Client: How should an antibody grip a surface where charged side chains sit beside nonpolar helix faces and the exposed backbone of a loop? That is the problem posed by this site on a DUF1488 domain-containing protein.

The target sequence is: MPAIGAIWRAEIDAVEFHVDSGYRFVVHRNVFRTLRGSPAAGDICVAFAEAHGEAFLAAAQARIASDGSETTRAFHLNSRQVRRAMTGTSNRTAILREPGPR

The starting antibody Fv is: VH: QVQLVQSGAEVKKPGASVKVSCKASGYTFTSYDLNWMRQAPGQGLEWMGWIVPELRVTKYADKFQGRVTFTLDTSISTAYMELSRLRSDDTAVYYCARGPNEDLDPRTYWGQGTLVTVSS VL: DVVMTQSPLSLPVTLGQPASISCRSSQSLQDENGDNDLHWYLQKPGQSPQLLIYKASTRASGVPDRFSGSGSGTDFTLKISRVEAEDVGVYYCMQDLAAPYTFGQGTKLEIK

Co-folded model of the target and the binder:
């Protein structure tokens, strides 16, 4: 899978990546902590997004499909959207974390 | 039970390198991040960095960047910390510690420590 | 870097009396879930650190209920309701919200 081009944006404490003709997506650090169950420094966040690039792209594309009226603002993904895409891309070769009892 | 067992004490001369091992048992090695800390005699704790076995990524504190390397051997659930170009102020007890995973076990566990003495 | 400041640095206490240790961070330690990524460790003489309290207020398994943690954001407190001889050692607060992970300077608890 080619890299999705995730970069760390320290000023907003988030990962940023782009889809298609410039849809800008932002994923805040706390989403990665939620998905991982563990602390997530910025470089962990970027590495996680690239390792799960198919799921992040699928979540982003689902958000684009559902929000057809806006193209000039940043789109945000939450942990539920990404987690759902992870289960939808379930032919994975790496261990994915499932939420434990909370 | 979770255990982190570290290699034994070492005495080194300035300019040498040291490699400390940390063997994990009692948990799934790739489900938790590992941190390395040190403590100079009579001093507080200092974080050296982490390694994320799941993603194979590392982070080093700025003062160690260029001198420290963390590696893994997942087949034997073992982590390694190598510190090069040793100097006398590197004399410390070095610890590995398992970070939390709130979906599994939110507790942290520390190895017993490895004393590294650097003296001419 | 997040600076963690403990007070006091030295804490002589009479057996059976309460003790209180303060930890302040240079920035909020609250995460997206509203939890505080502030943890308390005890290092007994000659031992490695052991976790007492995680997420500011949750006792680790096996930690006596005389230990309690409180606070949020930037101000945190560890309390011992009745100090026992086994409580002697150095107490550290630590944050793991942001790398580099940082510790307070330590509070040495001693029996008078």
């Amino acid at each position: 899978m080619p890299a999705i081009g995730a970069i760390w944006r320290a000023e907003i404490d988030a990962v940023e990546f782009h889809v298609d003709s410039g849809y800008r997506f932002v994923v805040h650090r706390n989403v990665f902590r939620t998905l991982r169950g563990s602390p997530a420094a910025g470089d962990i966040c970027v590495a996680f997004a690239e390792a799960h690039g198919e799921a992040f792209l699928a979540a982003a594309q689902a958000r684009i499909a559902s929000d057809g009226s806006e193209t000039t603002r940043a789109f945000h993904l939450n942990s539920r959207q990404v987690r759902r895409a992870m289960t939808g891309t379930s032919n994975r070769t790496a261990i994915l974390r499932e939420p434990g009892p909370r | 039970q979770v255990q982190l067992v570290q290699s034994g004490a070492e005495v080194k001369k300035p300019g040498a390198s040291v490699k400390v091992s940390c063997k994990a048992s009692g948990y799934t090695f790739t489900s938790y991040d590992l941190n390395w800390m040190r403590q100079a005699p009579g001093q507080g704790l200092e974080w050296m960095g982490w390694i994320v076995p799941e993603l194979r990524v590392t982070k080093y504190a700025d003062k160690f960047q260029g001198r420290v390397t963390f590696t893994l051997d997942t087949s034997i659930s073992t982590a390694y910390m190598e510190l090069s170009r040793l100097r006398s102020d590197d004399t410390a007890v070095y610890y590995c510690a398992r970070g939390p995973n709130e979906d599994l076990d939110p507790r942290t566990y520390w190895g017993q420590g490895t004393l590294v003495t650097v003296s001419s | 870097d997040v600076v963690m400041t403990q007070s006091p640095l030295s804490l002589p206490v009479t057996l059976g009396q309460p003790a209180s240790i303060s930890c302040r961070s240079s920035q909020s330690l609250q995460d997206e879930n509203g939890d505080n990524d502030l943890h308390w460790y005890l290092q007994k003489p000659g031992q490695s650190p052991q976790l007492l309290i995680y997420k500011a207020s949750t006792r680790a398994s096996g930690v006596p209920d005389r230990f309690s943690g409180s606070g949020s954001g930037t101000d945190f407190t560890l309390k011992i309701s009745r100090v026992e001889a086994e409580d002697v050692g150095v107490y550290y607060c630590m944050q793991d919200l942001a790398a580099p992970y940082t510790f307070g300077q330590g509070t040495k608890l001693e029996i008078k």

Consultant: Each change in binding discussed here comes from a prediction model's assessment of the interface, so structures and outcomes alike are computed, not measured. Binder residues carry HC or LC for heavy or light chain, and unprefixed residues are the target's. Numbering is sequential along each chain, with no antibody scheme.

Client: The start is our current lead, with HC V52 against I44 and LC D96 against P39. Do HC V52I and LC D96Y improve complementarity?

Consultant: No, predicted binding worsens greatly. The variant cannot be placed reliably, so there are no contacts to interpret. Either larger side chain might crowd the interface.

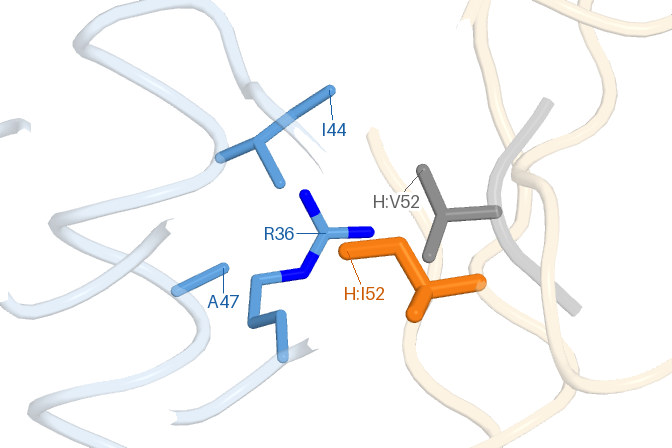
HC V52I near target R36, I44 and A47, with the old side chain gray, the new one orange and target residues blue. The close-ups each come from a single predicted structure, whose polar contacts are dashed; the text counts only contacts that most of the models share.

Client: LC E32 rests on N30, and LC D96 on P39. Is binding preserved, improved or reduced after LC E32G and LC D96E?

Consultant: Improved, in the prediction, and both edits enter the current lead. The LC G32 backbone hydrogen-bonds to D13, LC E96 stays on P39, and HC N101 gains contacts with R36 and G37, although HC E102 loses its salt bridge to R33. Glycine's flexibility may help the loop settle, but neither edit is isolated.

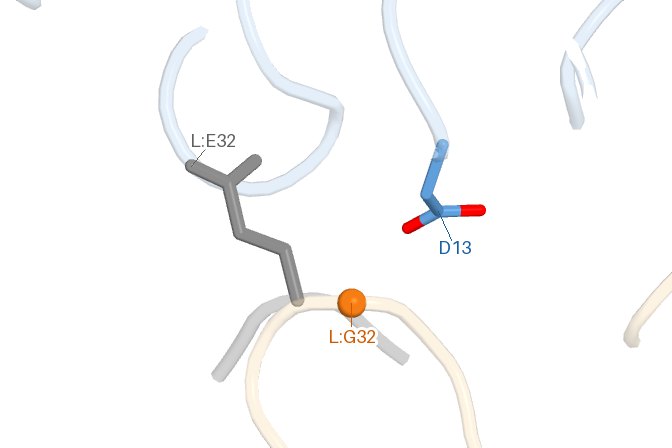
LC E32G near target D13, with the old binder laid onto the new pose.

Client: HC V57 touches A47, while HC P100 lies against P39 and hydrogen-bonds through its backbone to S38. How would you classify HC V57L with HC P100L?

Consultant: About neutral for predicted affinity, so the current lead stands. HC L57 reaches I44 as well as A47, while HC L100 keeps the S38 bond but loses P39. A packing gain may offset a loss.

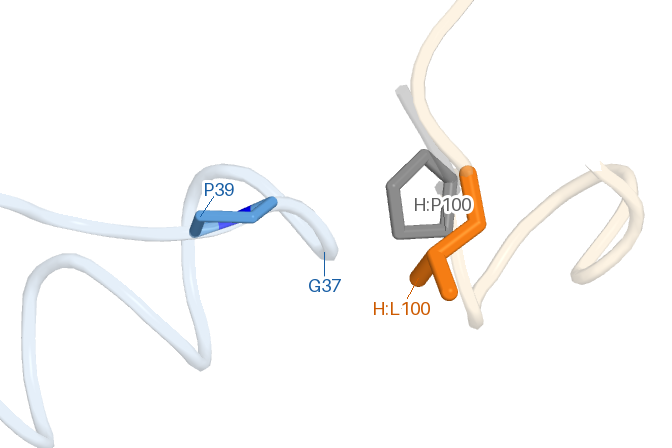
HC P100L near target G37 and P39.

Client: Which way does binding move with HC P100L alone, replacing that proline against P39?

Consultant: Downward, as modelled. The S38 bond again survives without the P39 contact, suggesting that proline's ring supplies useful packing or rigidity. It also implies that HC V57L compensates in the paired variant.

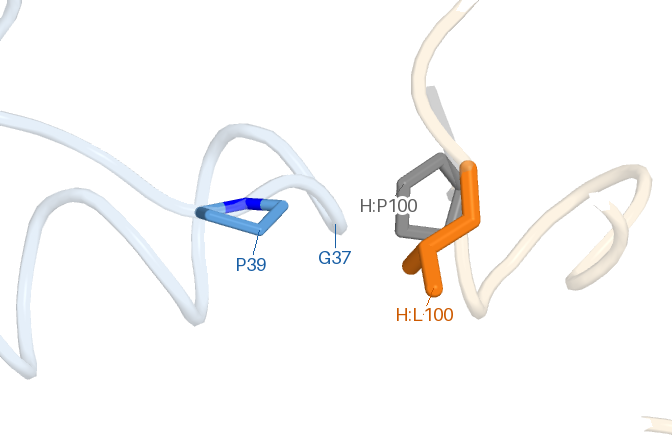
HC P100L alone, beside target G37 and P39.

Client: LC L97 only grazes R29 and A41, and LC A98 has no steady partner. Would LC L97F with LC A98E bind any differently?

Consultant: Yes, more strongly by prediction, and both join the current lead. LC F97 lies against R29 and hydrogen-bonds to it through the backbone. LC E98 forms a salt bridge with R29 and bonds to the G42 backbone, while HC E102 regains R33. These gains probably outweigh placing glutamate near the negative D43.

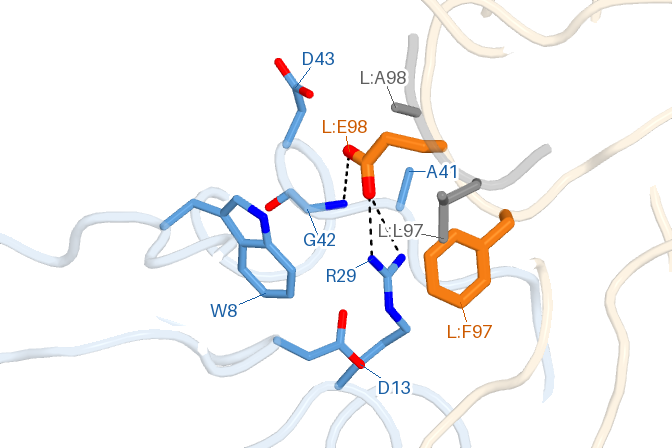
LC L97F and LC A98E near target R29, A41, G42 and D43.

Client: HC L55 covers A47 and F48, and LC E98 holds R29 and G42. Do HC L55S and LC E98V improve the fit?

Consultant: No, modelled binding falls sharply, and no dependable pose emerges. Removing both a hydrophobic contact and a charge pair is a plausible cause, though their shares are unknown.

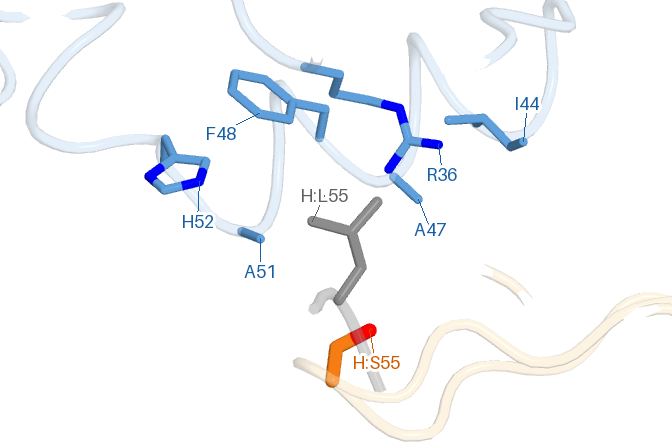
HC L55S near target I44, A47 and F48, with the variant laid onto the earlier design's pose.

Client: LC N33 touches and hydrogen-bonds to N30, and LC E96 meets P39. Do LC N33A and LC E96V preserve, improve or reduce binding?

Consultant: They reduce predicted binding. LC A33 merely brushes N30 and R102, while LC V96 still meets P39. The lost hydrogen bond may matter, but so may the removed charge.

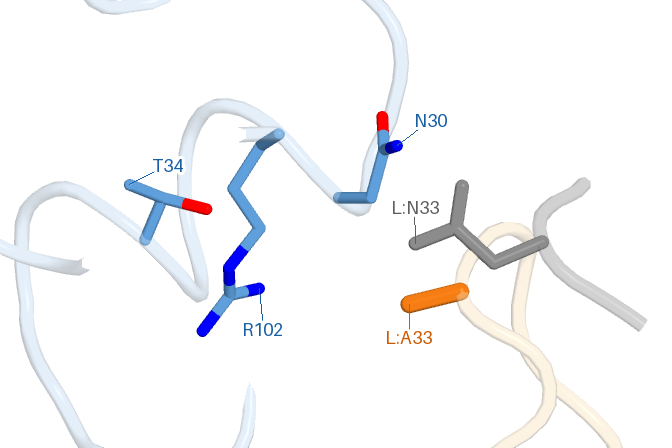
LC N33A near target N30, T34 and R102.

Client: LC A99 scarcely reaches A41 and D43. Is LC A99S affinity-enhancing, affinity-reducing or neutral?

Consultant: Affinity-enhancing in the model, so this becomes the current lead. The new hydroxyl hydrogen-bonds to D43, and LC E98 no longer sits close to that like charge. A small donor seems well suited to this carboxylate.

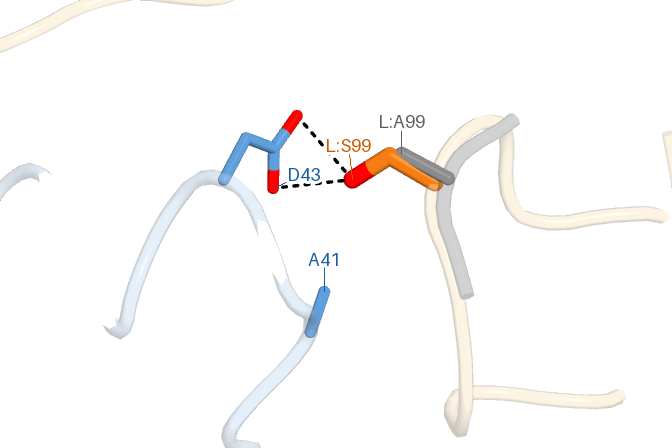
LC A99S near target A41 and D43.

Client: HC N101 rests on G37, while HC D103 skims T34, R36 and G37. Where does binding go with HC N101P and HC D103V?

Consultant: Steeply downward, by prediction. HC V103 gains a backbone bond with G37 and touches R102, but HC P101 only grazes P39. The pose shifts, breaking the links from HC E54 to R36, HC P100 to S38 and HC E102 to R33. Proline's constraint or the lost aspartate may reshape the loop.

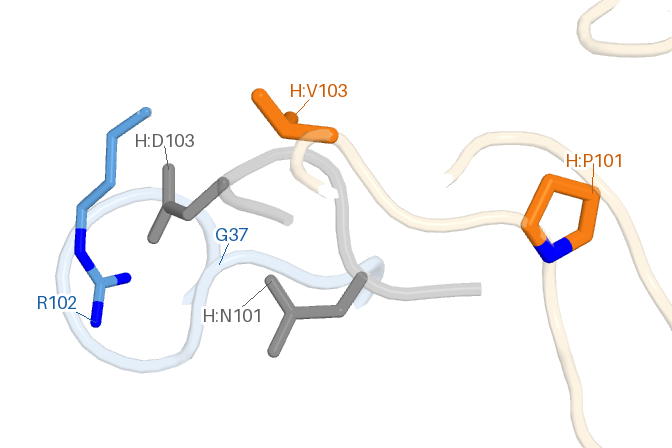
HC D103V and HC N101P near target G37 and R102, with the old binder laid onto the new pose.

Client: HC V57 sits on A47. Would HC V57I bind differently from the current lead?

Consultant: No, essentially no differently in the prediction, and it is not kept. Isoleucine meets the same alanine, so its extra carbon apparently adds little.

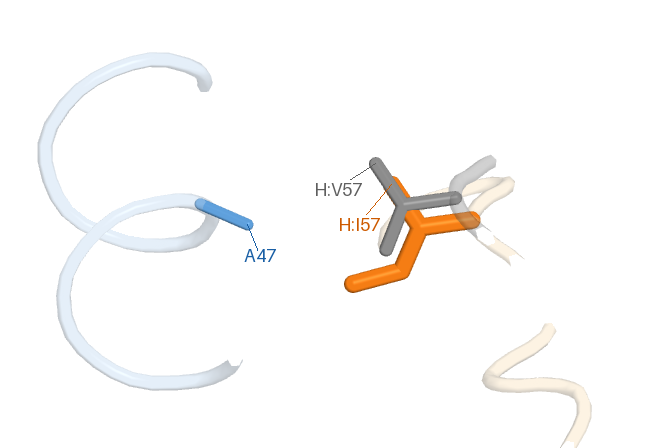
HC V57I beside target A47.

Client: HC N101 contacts G37, and LC N33 now only brushes N30. Do HC N101V and LC N33H improve complementarity?

Consultant: No, computed binding is far worse. LC H33 lies against N30 and R33, but HC V101 leaves G37, and the shifted pose separates HC V52 from I44 and breaks the HC P100 bond to S38. Both variants replacing HC N101 shift the pose, hinting that it supports the loop, though neither isolates it.

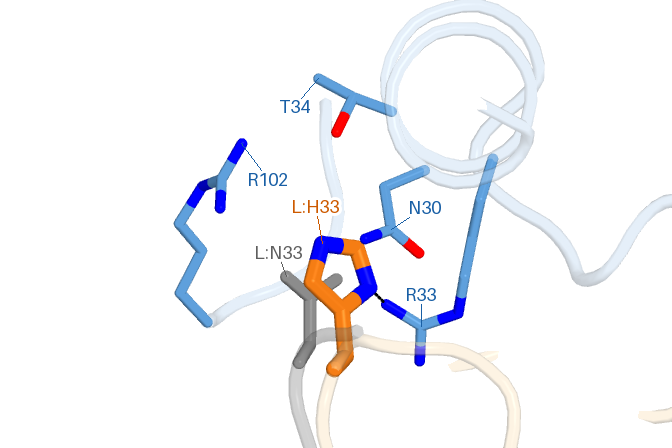
LC N33H near target N30, R33, T34 and R102.

Client: HC E102 pairs with R33 and bonds backbone to backbone with G37, while LC E98 holds R29 and G42. Is binding preserved, improved or reduced after HC E102R and LC E98R?

Consultant: Greatly reduced, as predicted. HC R102 keeps G37 and bonds to T34, but LC R98 just skims A41, and both salt bridges vanish. Positive side chains probably suit this arginine-rich helix poorly.

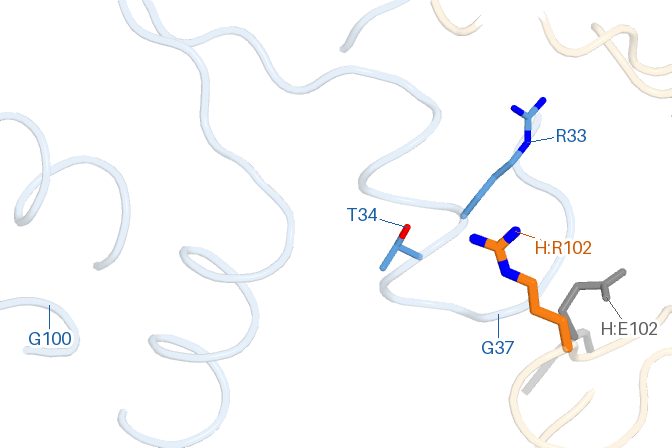
HC E102R near target R33, T34 and G37.

Client: HC D33 forms a salt bridge with R36, and HC V52 meets I44. How do you classify HC D33V with HC V52Y?

Consultant: Strongly affinity-reducing in the model. HC Y52 leaves I44 to lie along R36 and hydrogen-bond to it, while HC V33 hardly reaches either. The pose shifts, R36 loses its bridges to HC D33 and HC E54, and HC K59 loses its bridge to D43. Lost charge pairing and added bulk could both contribute.

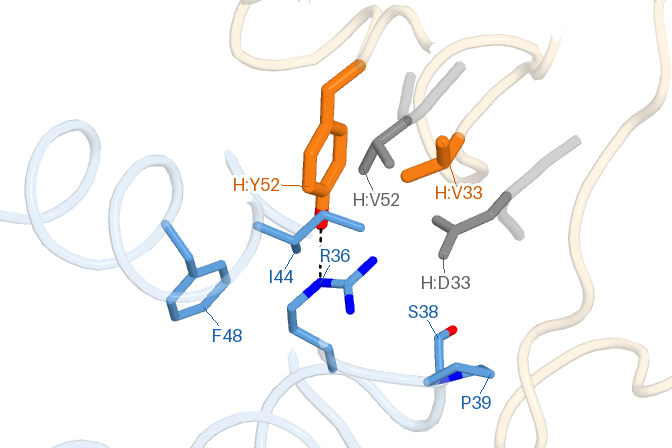
HC V52Y and HC D33V near target R36, I44 and F48.

Client: LC N33 lightly touches N30, and LC F97 lies against R29. Which direction does binding take with LC N33Y and LC F97D?

Consultant: Downward, according to the prediction. LC Y33 meets N30 and R102, and LC D97 keeps the backbone bond to R29 while adding a salt bridge. Those gains do not explain the decline. Losing the aromatic packing might, as might losing the HC V52 contact with I44 and the LC E98 bond to G42.

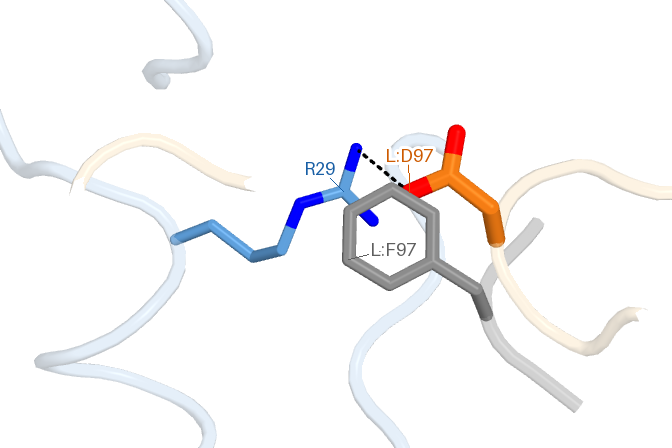
LC F97D beside target R29.

Client: LC D37 makes a salt bridge with R33. Would LC D37Y change binding?

Consultant: No, predicted binding is about the same, and the current lead stays. Tyrosine lies against R33 and hydrogen-bonds to it, perhaps making up for the lost bridges from both LC D37 and LC D31.

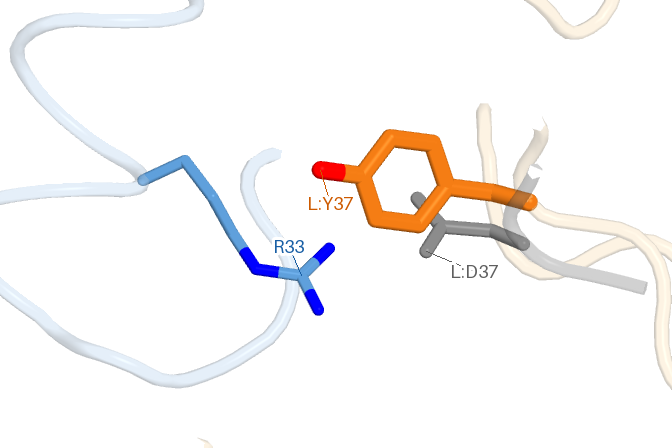
LC D37Y beside target R33.

Client: Which design ranks best overall?

Consultant: The one carrying LC E32G, LC D96E, LC L97F, LC A98E and LC A99S. Its predicted binding is far better than the start's, and its interface is modelled with confidence.

Its sequence is: VH: QVQLVQSGAEVKKPGASVKVSCKASGYTFTSYDLNWMRQAPGQGLEWMGWIVPELRVTKYADKFQGRVTFTLDTSISTAYMELSRLRSDDTAVYYCARGPNEDLDPRTYWGQGTLVTVSS VL: DVVMTQSPLSLPVTLGQPASISCRSSQSLQDGNGDNDLHWYLQKPGQSPQLLIYKASTRASGVPDRFSGSGSGTDFTLKISRVEAEDVGVYYCMQEFESPYTFGQGTKLEIK

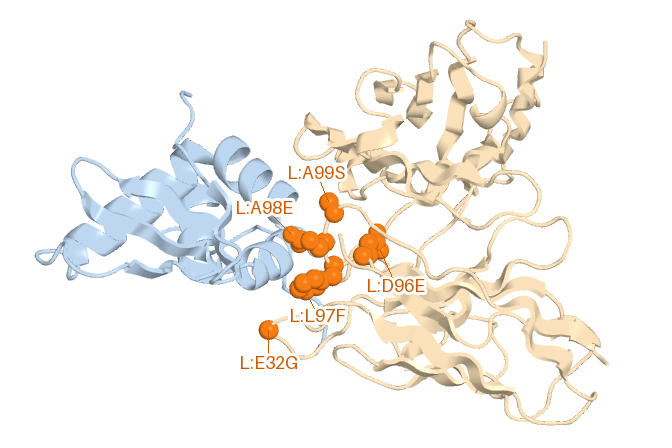
The whole final complex, with the target pale blue, the binder pale orange and side chains that differ from the start as orange spheres.

Client: What does this target want from a binder?

Consultant: The predictions favor acids facing its arginines: LC E98 at R29, HC D33 and HC E54 at R36, and HC E102, LC D31 and LC D37 at R33, where LC D37Y is tolerated. They also favor aromatic LC F97 against R29, and the small donor LC S99 alongside positive HC K59 at D43.

The nonpolar patch of I44, A47 and F48 suits hydrophobic HC W50, HC V52, HC L55 and HC V57, with room for slightly larger residues at the last. The loop from G37 to P39 suits HC P100 and HC N101, with backbone bonds from HC P100 and HC E102.

The predictions argue against trading HC P100 for leucine. With less certainty, because those edits come in pairs, they also discourage enlarging HC V52, making HC L55 polar, replacing HC N101, or removing the negative charge at HC D33, HC E102 or LC E98.